# Nanobody mutations against an RNA-binding protein from Chloroflexota

Target RNA-binding protein (possibly a single domain): MTFQLTLHLKREHFEQIERGEKEFDFRLKTPYWQKHLINKEYKTIRLLCGYPKRGEKSREMLVRYRGWLPKIILHPHFGKKPVHVFAIRVHDRIQ

Starting nanobody (both chains numbered sequentially): QVQLQESGGGLVQPGGSLRLSCAASGSGFSDYTMGWYRQAPGKQREQVATIFTSGLPVYADSVKGRFTISRDNAKNTVYLQMNSLKPEDTAVYYCNADRFSRSGILLDSWGQGTQVTVSS

Co-folded model of the target and the binder:
Amino acid sequence: MTFQLTLHLKREHFEQIERGEKEFDFRLKTPYWQKHLINKEYKTIRLLCGYPKRGEKSREMLVRYRGWLPKIILHPHFGKKPVHVFAIRVHDRIQ
Amino acid sequence: QVQLQESGGGLVQPGGSLRLSCAASGSGFSDYTMGWYRQAPGKQREQVATIFTSGLPVYADSVKGRFTISRDNAKNTVYLQMNSLKPEDTAVYYCNADRFSRSGILLDSWGQGTQVTVSS
Repeated sequence: MTFQLTLHLKREHFEQIERGEKEFDFRLKTPYWQKHLINKEYKTIRLLCGYPKRGEKSREMLVRYRGWLPKIILHPHFGKKPVHVFAIRVHDRIQ
Repeated sequence: QVQLQESGGGLVQPGGSLRLSCAASGSGFSDYTMGWYRQAPGKQREQVATIFTSGLPVYADSVKGRFTISRDNAKNTVYLQMNSLKPEDTAVYYCNADRFSRSGILLDSWGQGTQVTVSS
């Protein structure tokens, strides 16, 4: 049983969360994410800027896990059709 | 920033109909994706119907053929026509408005919710 969810983010998204500008991290509703999010309990999310080397603390931050909201979004980043996503809450930072 | 107010909830018998309205105040209504979500006690909030800025609707499987979402940009209002209501449709229904900022951040707003109860 793991109590921590780990998310790798592009630098832009990591920095937006770090600055408090971005409330959600989106993940497509794939079988992988369904398995890891549906009926799962976590305590924290470990957010990583890319794939940091061991000891690169400035490229990671910890937030409290506050669940996710199912959404259907339409954004050019995901293509021309609406997509189902998990909107994972990532705003509740731990010091 | 947009503020949302739902109306039209109530008590209805199975097989009956209700029409929910969500009035938006503020600017830029036509730039928002609008949606209805619902939450029953002890359950997670779920998507019911979404209508994009183009007017394209998307429905949850459980309501297809029974519910219709529509929008009136001139009145800053989104509607949910609910027909053939079932006890499992009982929930608080929430209006949602969202748009992406220029930097790709989702900006969303929620109404306070309106209760729909389907019971004999």

All structures and binding effects described here were computed, not measured.

## 1. p.Phe100Trp

Binder Phe100, in CDR3, lay against target Phe26, Ile73 and His75. With tryptophan there, predicted binding was far weaker, and the starting sequence remained the working design. The mutant could not be placed reliably on the target, leaving the cause unclear.

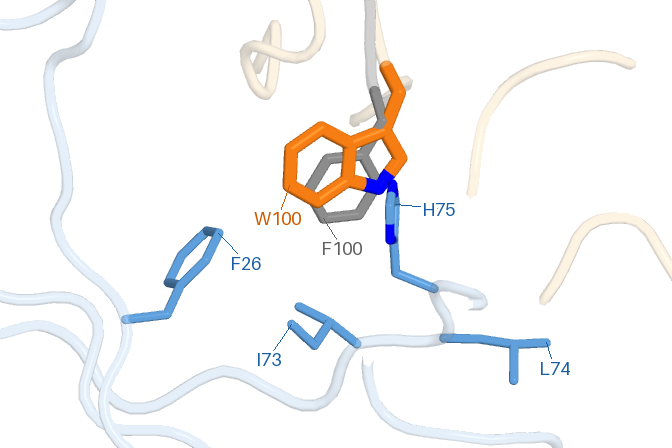
p.Phe100Trp overlaid on the earlier pose near target Phe26, Ile73, Leu74 and His75, with the old side chain gray, the new orange and target residues blue. Throughout, dashed lines are the polar contacts of just the one model drawn; the text counts only contacts that most of the models share.

## 2. p.Leu106Ile

In CDR3, Leu106 contacted target Phe24, Phe26 and Lys71. Predicted affinity fell sharply with isoleucine, which was rejected. No dependable binding mode emerged. Isoleucine is similarly hydrophobic but branches nearer the backbone, so shape may matter here.

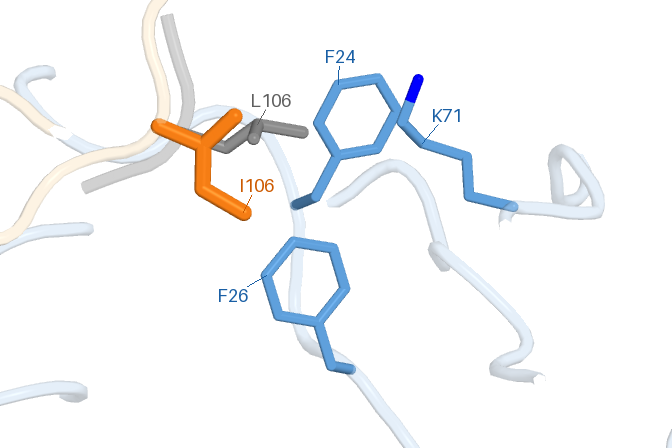
p.Leu106Ile overlaid on the earlier pose near target Phe24, Phe26 and Lys71.

## 3. p.Phe100Ser + p.Ile105Arg

Within CDR3, Phe100 met target Phe26, Ile73 and His75, while Ile105 met target Gln16, Glu21 and Lys22. The pair was predicted to impair binding severely and was dropped. Its placement was uncertain; losing either hydrophobic side chain could have been responsible.

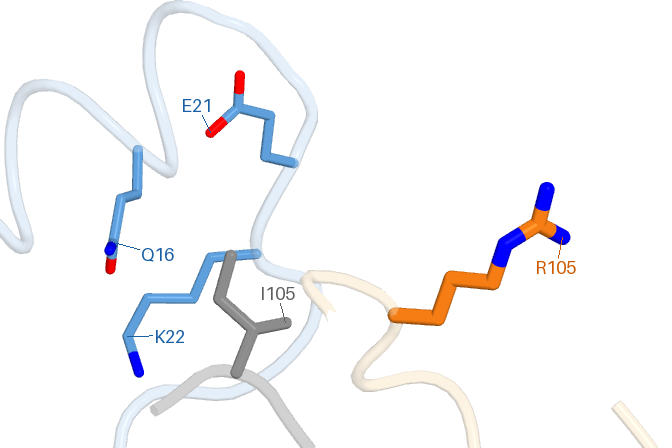
p.Ile105Arg overlaid on the earlier pose near target Gln16, Glu21 and Lys22.

## 4. p.Phe52Val + p.Leu56Arg

In CDR2, Phe52 covered target Ile72, Ile73, Leu74 and Pro82, and Leu56 also touched that proline. This mutant was far inferior by the score and was discarded. No trustworthy complex was obtained, but a smaller side chain and a charged one probably suited this nonpolar patch poorly.

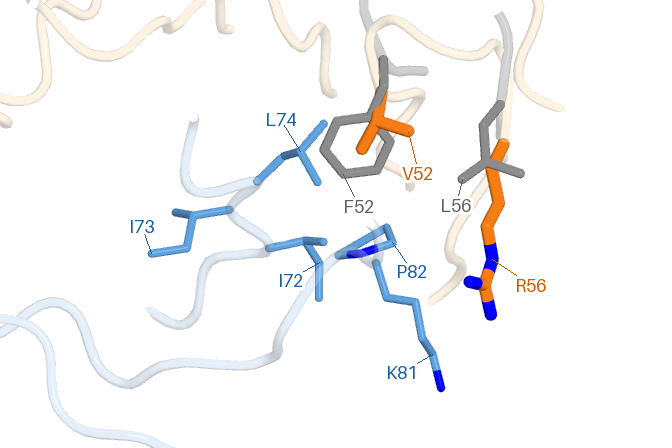
p.Phe52Val + p.Leu56Arg with target Ile72, Ile73, Leu74, Lys81 and Pro82.

## 5. p.Phe100Trp + p.Asp108Thr

Binder Phe100 rested on target Phe26, Ile73 and His75, and Asp108, also in CDR3, sat near the similarly charged target Glu23. Predicted affinity rose, and this mutant became the working design.

Trp100 kept those contacts, reached target Pro76 and hydrogen-bonded to the backbone of target Leu74. Thr108 only grazed target Glu23 and Phe24. Because tryptophan alone had fared badly, removing the charge repulsion may have let the loop settle where the larger ring was useful.

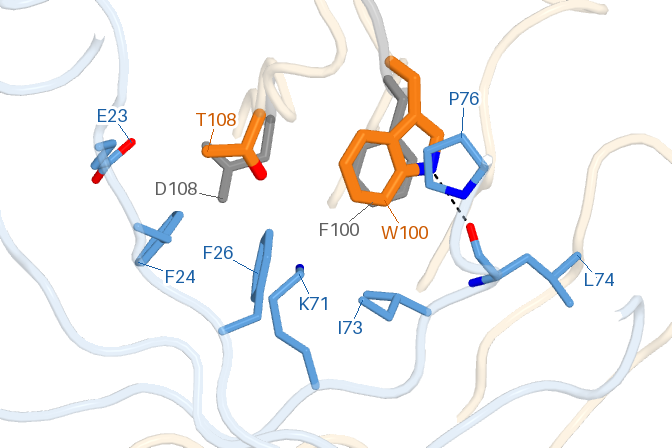
p.Phe100Trp + p.Asp108Thr with target Glu23, Phe24, Phe26, Lys71, Ile73, Leu74 and Pro76.

## 6. p.Phe52Met

The CDR2 ring of Phe52 spanned target Ile72, Ile73, Leu74 and Pro82. Methionine was predicted to weaken binding greatly and was not kept.

Met52 retained only Leu74 and Pro82. Binder Gln44 also lost its hydrogen bond to the target Trp68 backbone, and binder Leu106 left target Lys71. A flexible chain apparently could not replace the broad, rigid ring.

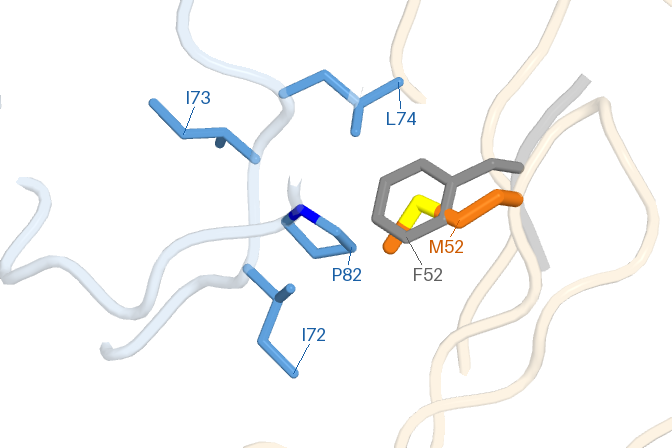
p.Phe52Met with target Ile72, Ile73, Leu74 and Pro82.

## 7. p.Pro57Ala + p.Gly104Pro

Neither Pro57 in CDR2 nor Gly104 in CDR3 touched the target consistently. Predicted binding was stronger, and both mutations entered the working design.

Ala57 still made no steady contact, whereas Pro104 leaned on target His75, and binder Ile105 picked up target Lys22. Proline may have stiffened CDR3 in a useful shape, although the two mutations were not tested separately.

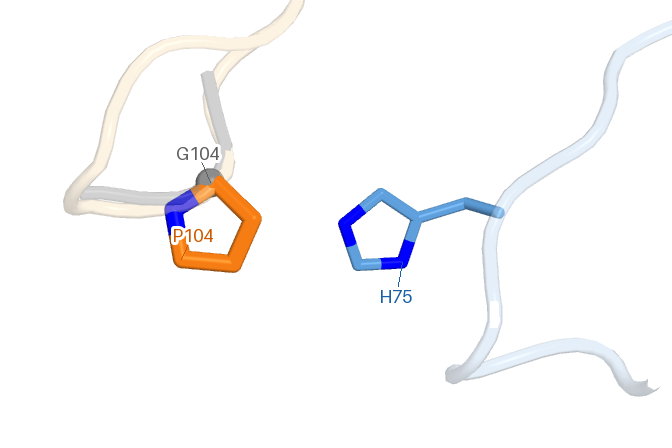
p.Gly104Pro with target His75.

## 8. p.Asp31Glu

Asp31, in CDR1, had no persistent target contact. Predicted affinity was essentially unchanged with glutamate, and the working design kept aspartate. Glu31 likewise engaged nothing, so lengthening this acidic side chain probably mattered little.

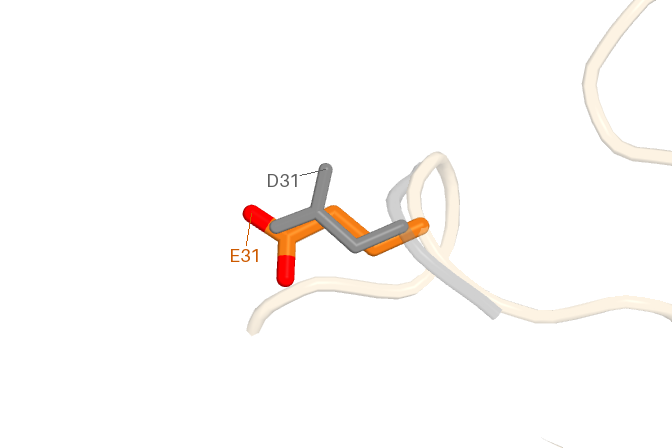
p.Asp31Glu, with no target residue close enough to draw.

## 9. p.Trp100Phe

Binder Trp100 contacted target Phe26, Ile73 and His75 and hydrogen-bonded to the target Leu74 backbone. The reversion was inferior by the score, so tryptophan stayed.

Phe100 preserved the packing but lacked the ring NH needed for that bond. Binder Pro104 gained a backbone hydrogen bond to target Lys22, and binder Leu106 reached target Phe24, evidently without compensating. In this background, tryptophan's size and hydrogen bond seemed useful.

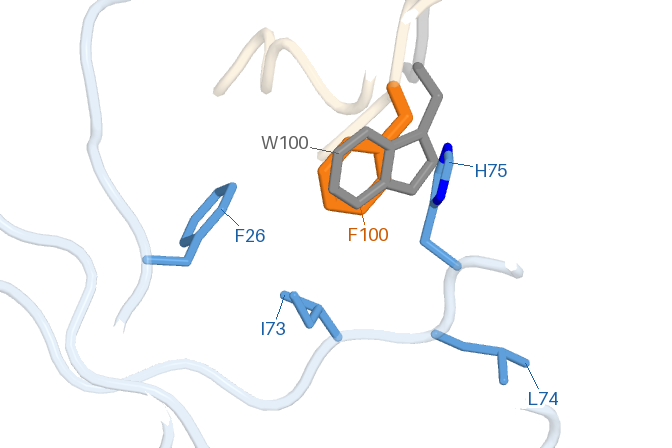
p.Trp100Phe with target Phe26, Ile73, Leu74 and His75.

## 10. p.Phe52Tyr + p.Leu106Ile

Binder Phe52 lay over target Ile72, Ile73, Leu74 and Pro82, and binder Leu106 against target Phe26 and Lys71. Predicted affinity fell steeply, and neither mutation was retained. The binding mode was unresolved. Since p.Leu106Ile had been damaging alone, this mutant said little about tyrosine.

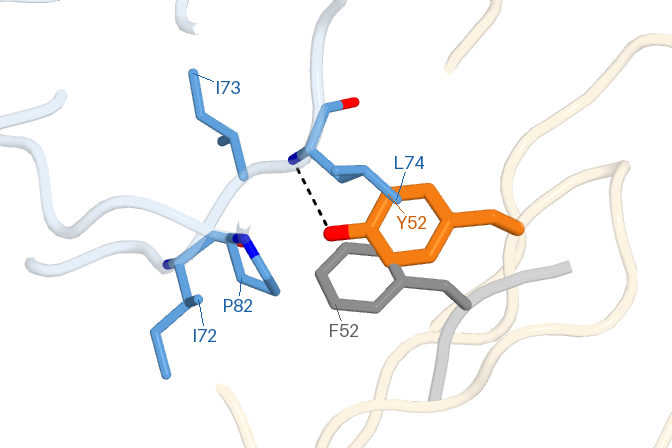
p.Phe52Tyr with target Ile72, Ile73, Leu74 and Pro82.

## 11. p.Phe52Pro + p.Tyr59Phe

In CDR2, Phe52 engaged target Ile72, Ile73, Leu74 and Pro82, while Tyr59 had no stable partner. Predicted binding was much weaker, and the pair was set aside.

Neither new residue held a target contact, and binder Leu56 lost target Pro82. Removing the ring at 52, perhaps with distortion of CDR2 by proline, was the likelier cause, though it was not isolated.

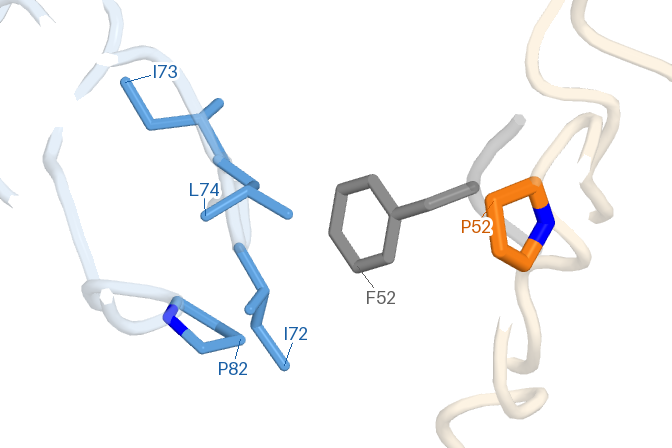
p.Phe52Pro with target Ile72, Ile73, Leu74 and Pro82.

## 12. p.Asp98Phe + p.Leu106Ile

In CDR3, Asp98 formed a salt bridge with target Lys71, and Leu106 touched that lysine and target Phe26. The combination was predicted to impair binding heavily and was rejected. It yielded no credible complex. Phenylalanine cannot form the salt bridge, but the accompanying isoleucine might have explained the result by itself.

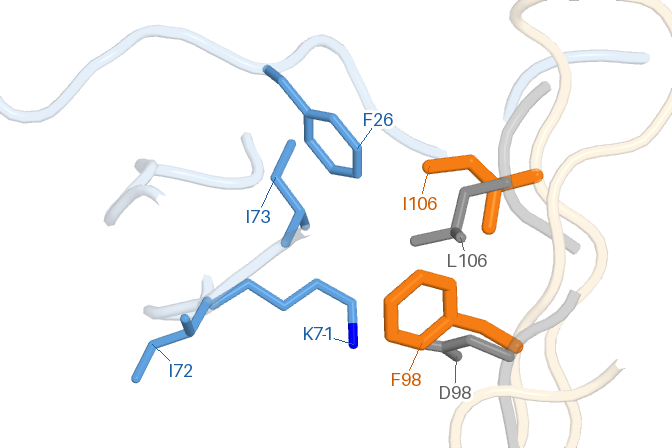
p.Asp98Phe + p.Leu106Ile with target Phe26, Lys71, Ile72 and Ile73.

## 13. p.Val58Ile + p.Leu106Ser

Val58 in CDR2 touched target Ile72, and Leu106 in CDR3 touched target Phe26 and Lys71. By the score the mutant was greatly inferior, leaving the working design unchanged.

Ile58 still met Ile72, but Ser106 merely brushed target Gln16, Glu21 and Lys22. Binder Gln44, Arg45 and Phe52 lost their packing against target Trp68, Leu69 and Ile72, respectively. Small, polar serine probably could not anchor CDR3, although a contribution from Ile58 was not excluded.

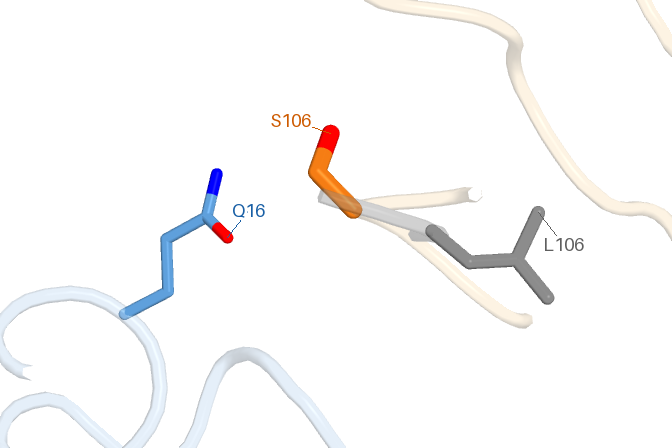
p.Leu106Ser near target Gln16, with the earlier binder overlaid on the new pose.

## 14. p.Ser101Asn

Ser101, in CDR3, made no lasting contact with the target. Asparagine was predicted to strengthen binding and joined the working design. Asn101 had no steady partner either, so its contacts did not explain the gain; an indirect effect on loop shape was possible.

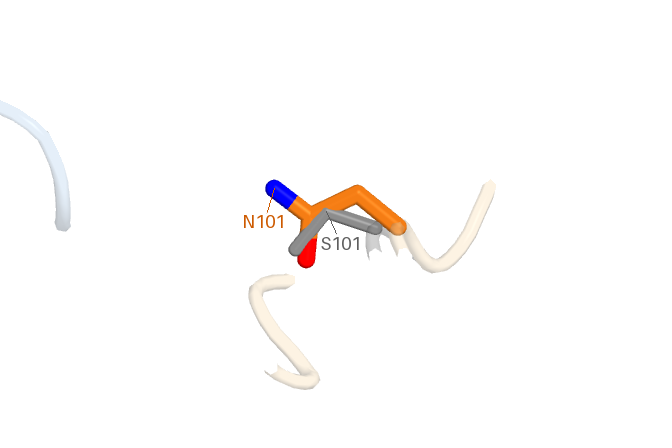
p.Ser101Asn, with no target residue near enough to show.

## 15. p.Trp100Met

Binder Trp100 now touched target Phe26, Ile73, His75 and Phe78 and retained its hydrogen bond to the target Leu74 backbone. Predicted affinity fell with methionine, and tryptophan was kept.

Met100 maintained the packing except at Phe78, but lost the hydrogen bond. In the binder framework, Tyr37 traded target Leu69 and a hydrogen bond to target Lys71 for target Pro70, and Gln44 lost its bond to target Trp68. Binder Thr50 and Asp98 gained packing against target Ile72 and Lys71, respectively. As with phenylalanine, shorter reach and the missing hydrogen bond plausibly accounted for the decline.

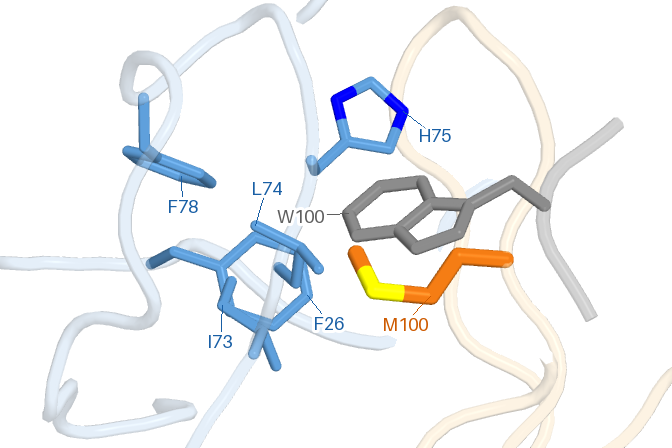
p.Trp100Met with target Phe26, Ile73, Leu74, His75 and Phe78.

## 16. p.Phe52His + p.Leu106Asp

Binder Phe52 contacted target Ile72, Ile73, Leu74 and Pro82, while binder Leu106 contacted target Phe26 and Lys71. Predicted binding was far weaker, and the mutant was abandoned. It could not be positioned with confidence. Both mutations put polar groups against largely nonpolar surfaces, and either could have been costly.

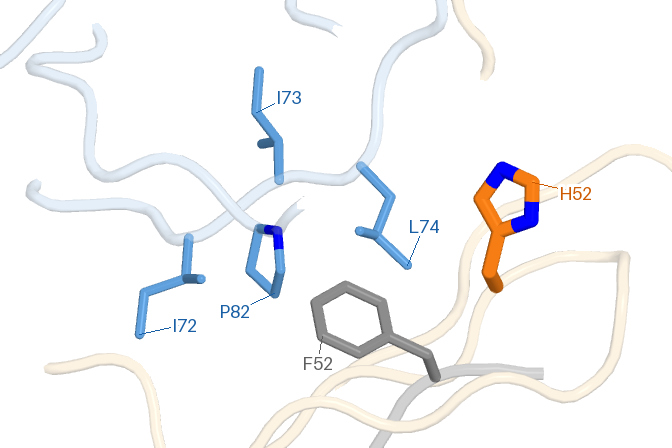
p.Phe52His with target Ile72, Ile73, Leu74 and Pro82.

## 17. p.Asn96Asp + p.Ser103Asn

In CDR3, Asn96 only skimmed target Lys71, and Ser103 made glancing contact with target Glu12 and Gln16. The pair was predicted to weaken binding greatly and was not adopted.

Asp96 formed a salt bridge with Lys71, Asn103 remained marginal, and binder Thr108 lost a hydrogen bond to target Glu23. A second acid near binder Asp98 may have been unfavorable, but the contacts did not clearly explain so large a decline.

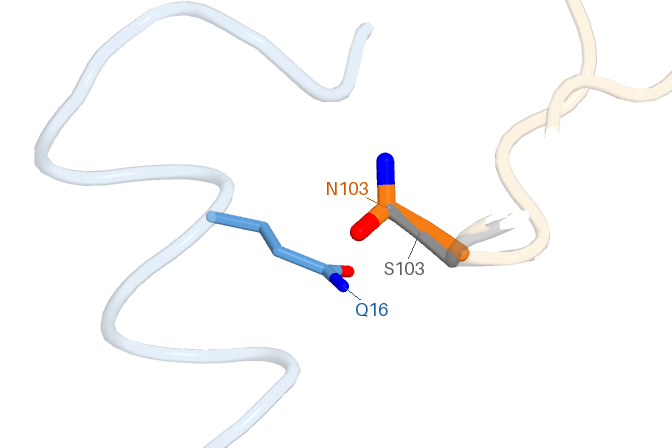
p.Ser103Asn with target Gln16.

## Final design and target preferences

Mutant 14 was the best overall, carrying p.Pro57Ala + p.Phe100Trp + p.Ser101Asn + p.Gly104Pro + p.Asp108Thr. Its interface was confidently modelled, and its predicted binding was far stronger than that of the starting nanobody.

Final sequence: QVQLQESGGGLVQPGGSLRLSCAASGSGFSDYTMGWYRQAPGKQREQVATIFTSGLAVYADSVKGRFTISRDNAKNTVYLQMNSLKPEDTAVYYCNADRWNRSPILLTSWGQGTQVTVSS

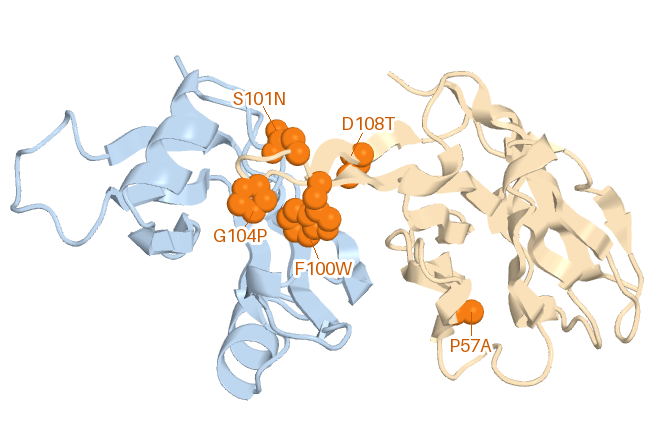
The final complex, with the target pale blue, the binder pale orange and side chains differing from the start as orange spheres.

The predictions favored a binder that covered the target strand from Trp68 to Ile73 and its neighboring surfaces. Framework Tyr37, Gln44, Arg45, Gln47 and Trp110 lined that strand, though none was varied. In CDR2, phenylalanine was preferred at 52, spanning target Ile72 to Leu74 and Pro82, flanked by nonpolar Leu56 and Val58.

In CDR3, the predictions favored leucine at 106 against target Phe26 and Lys71, and tryptophan at 100 for broad packing and a hydrogen bond to the target Leu74 backbone. Tryptophan's advantage appeared only alongside neutral Thr108, which ultimately hydrogen-bonded to target Glu23. The best design also had Asp98 paired with target Lys71, Pro104 against target His75, Ile105 against target Gln16, Glu21 and Lys22, and Asn101 in an unexplained role.

The predictions argued against replacing binder Phe52 or Leu106, even with similarly hydrophobic residues, against shrinking Trp100, and against an acid facing target Glu23. An extra salt bridge to target Lys71 did not guarantee a predicted gain.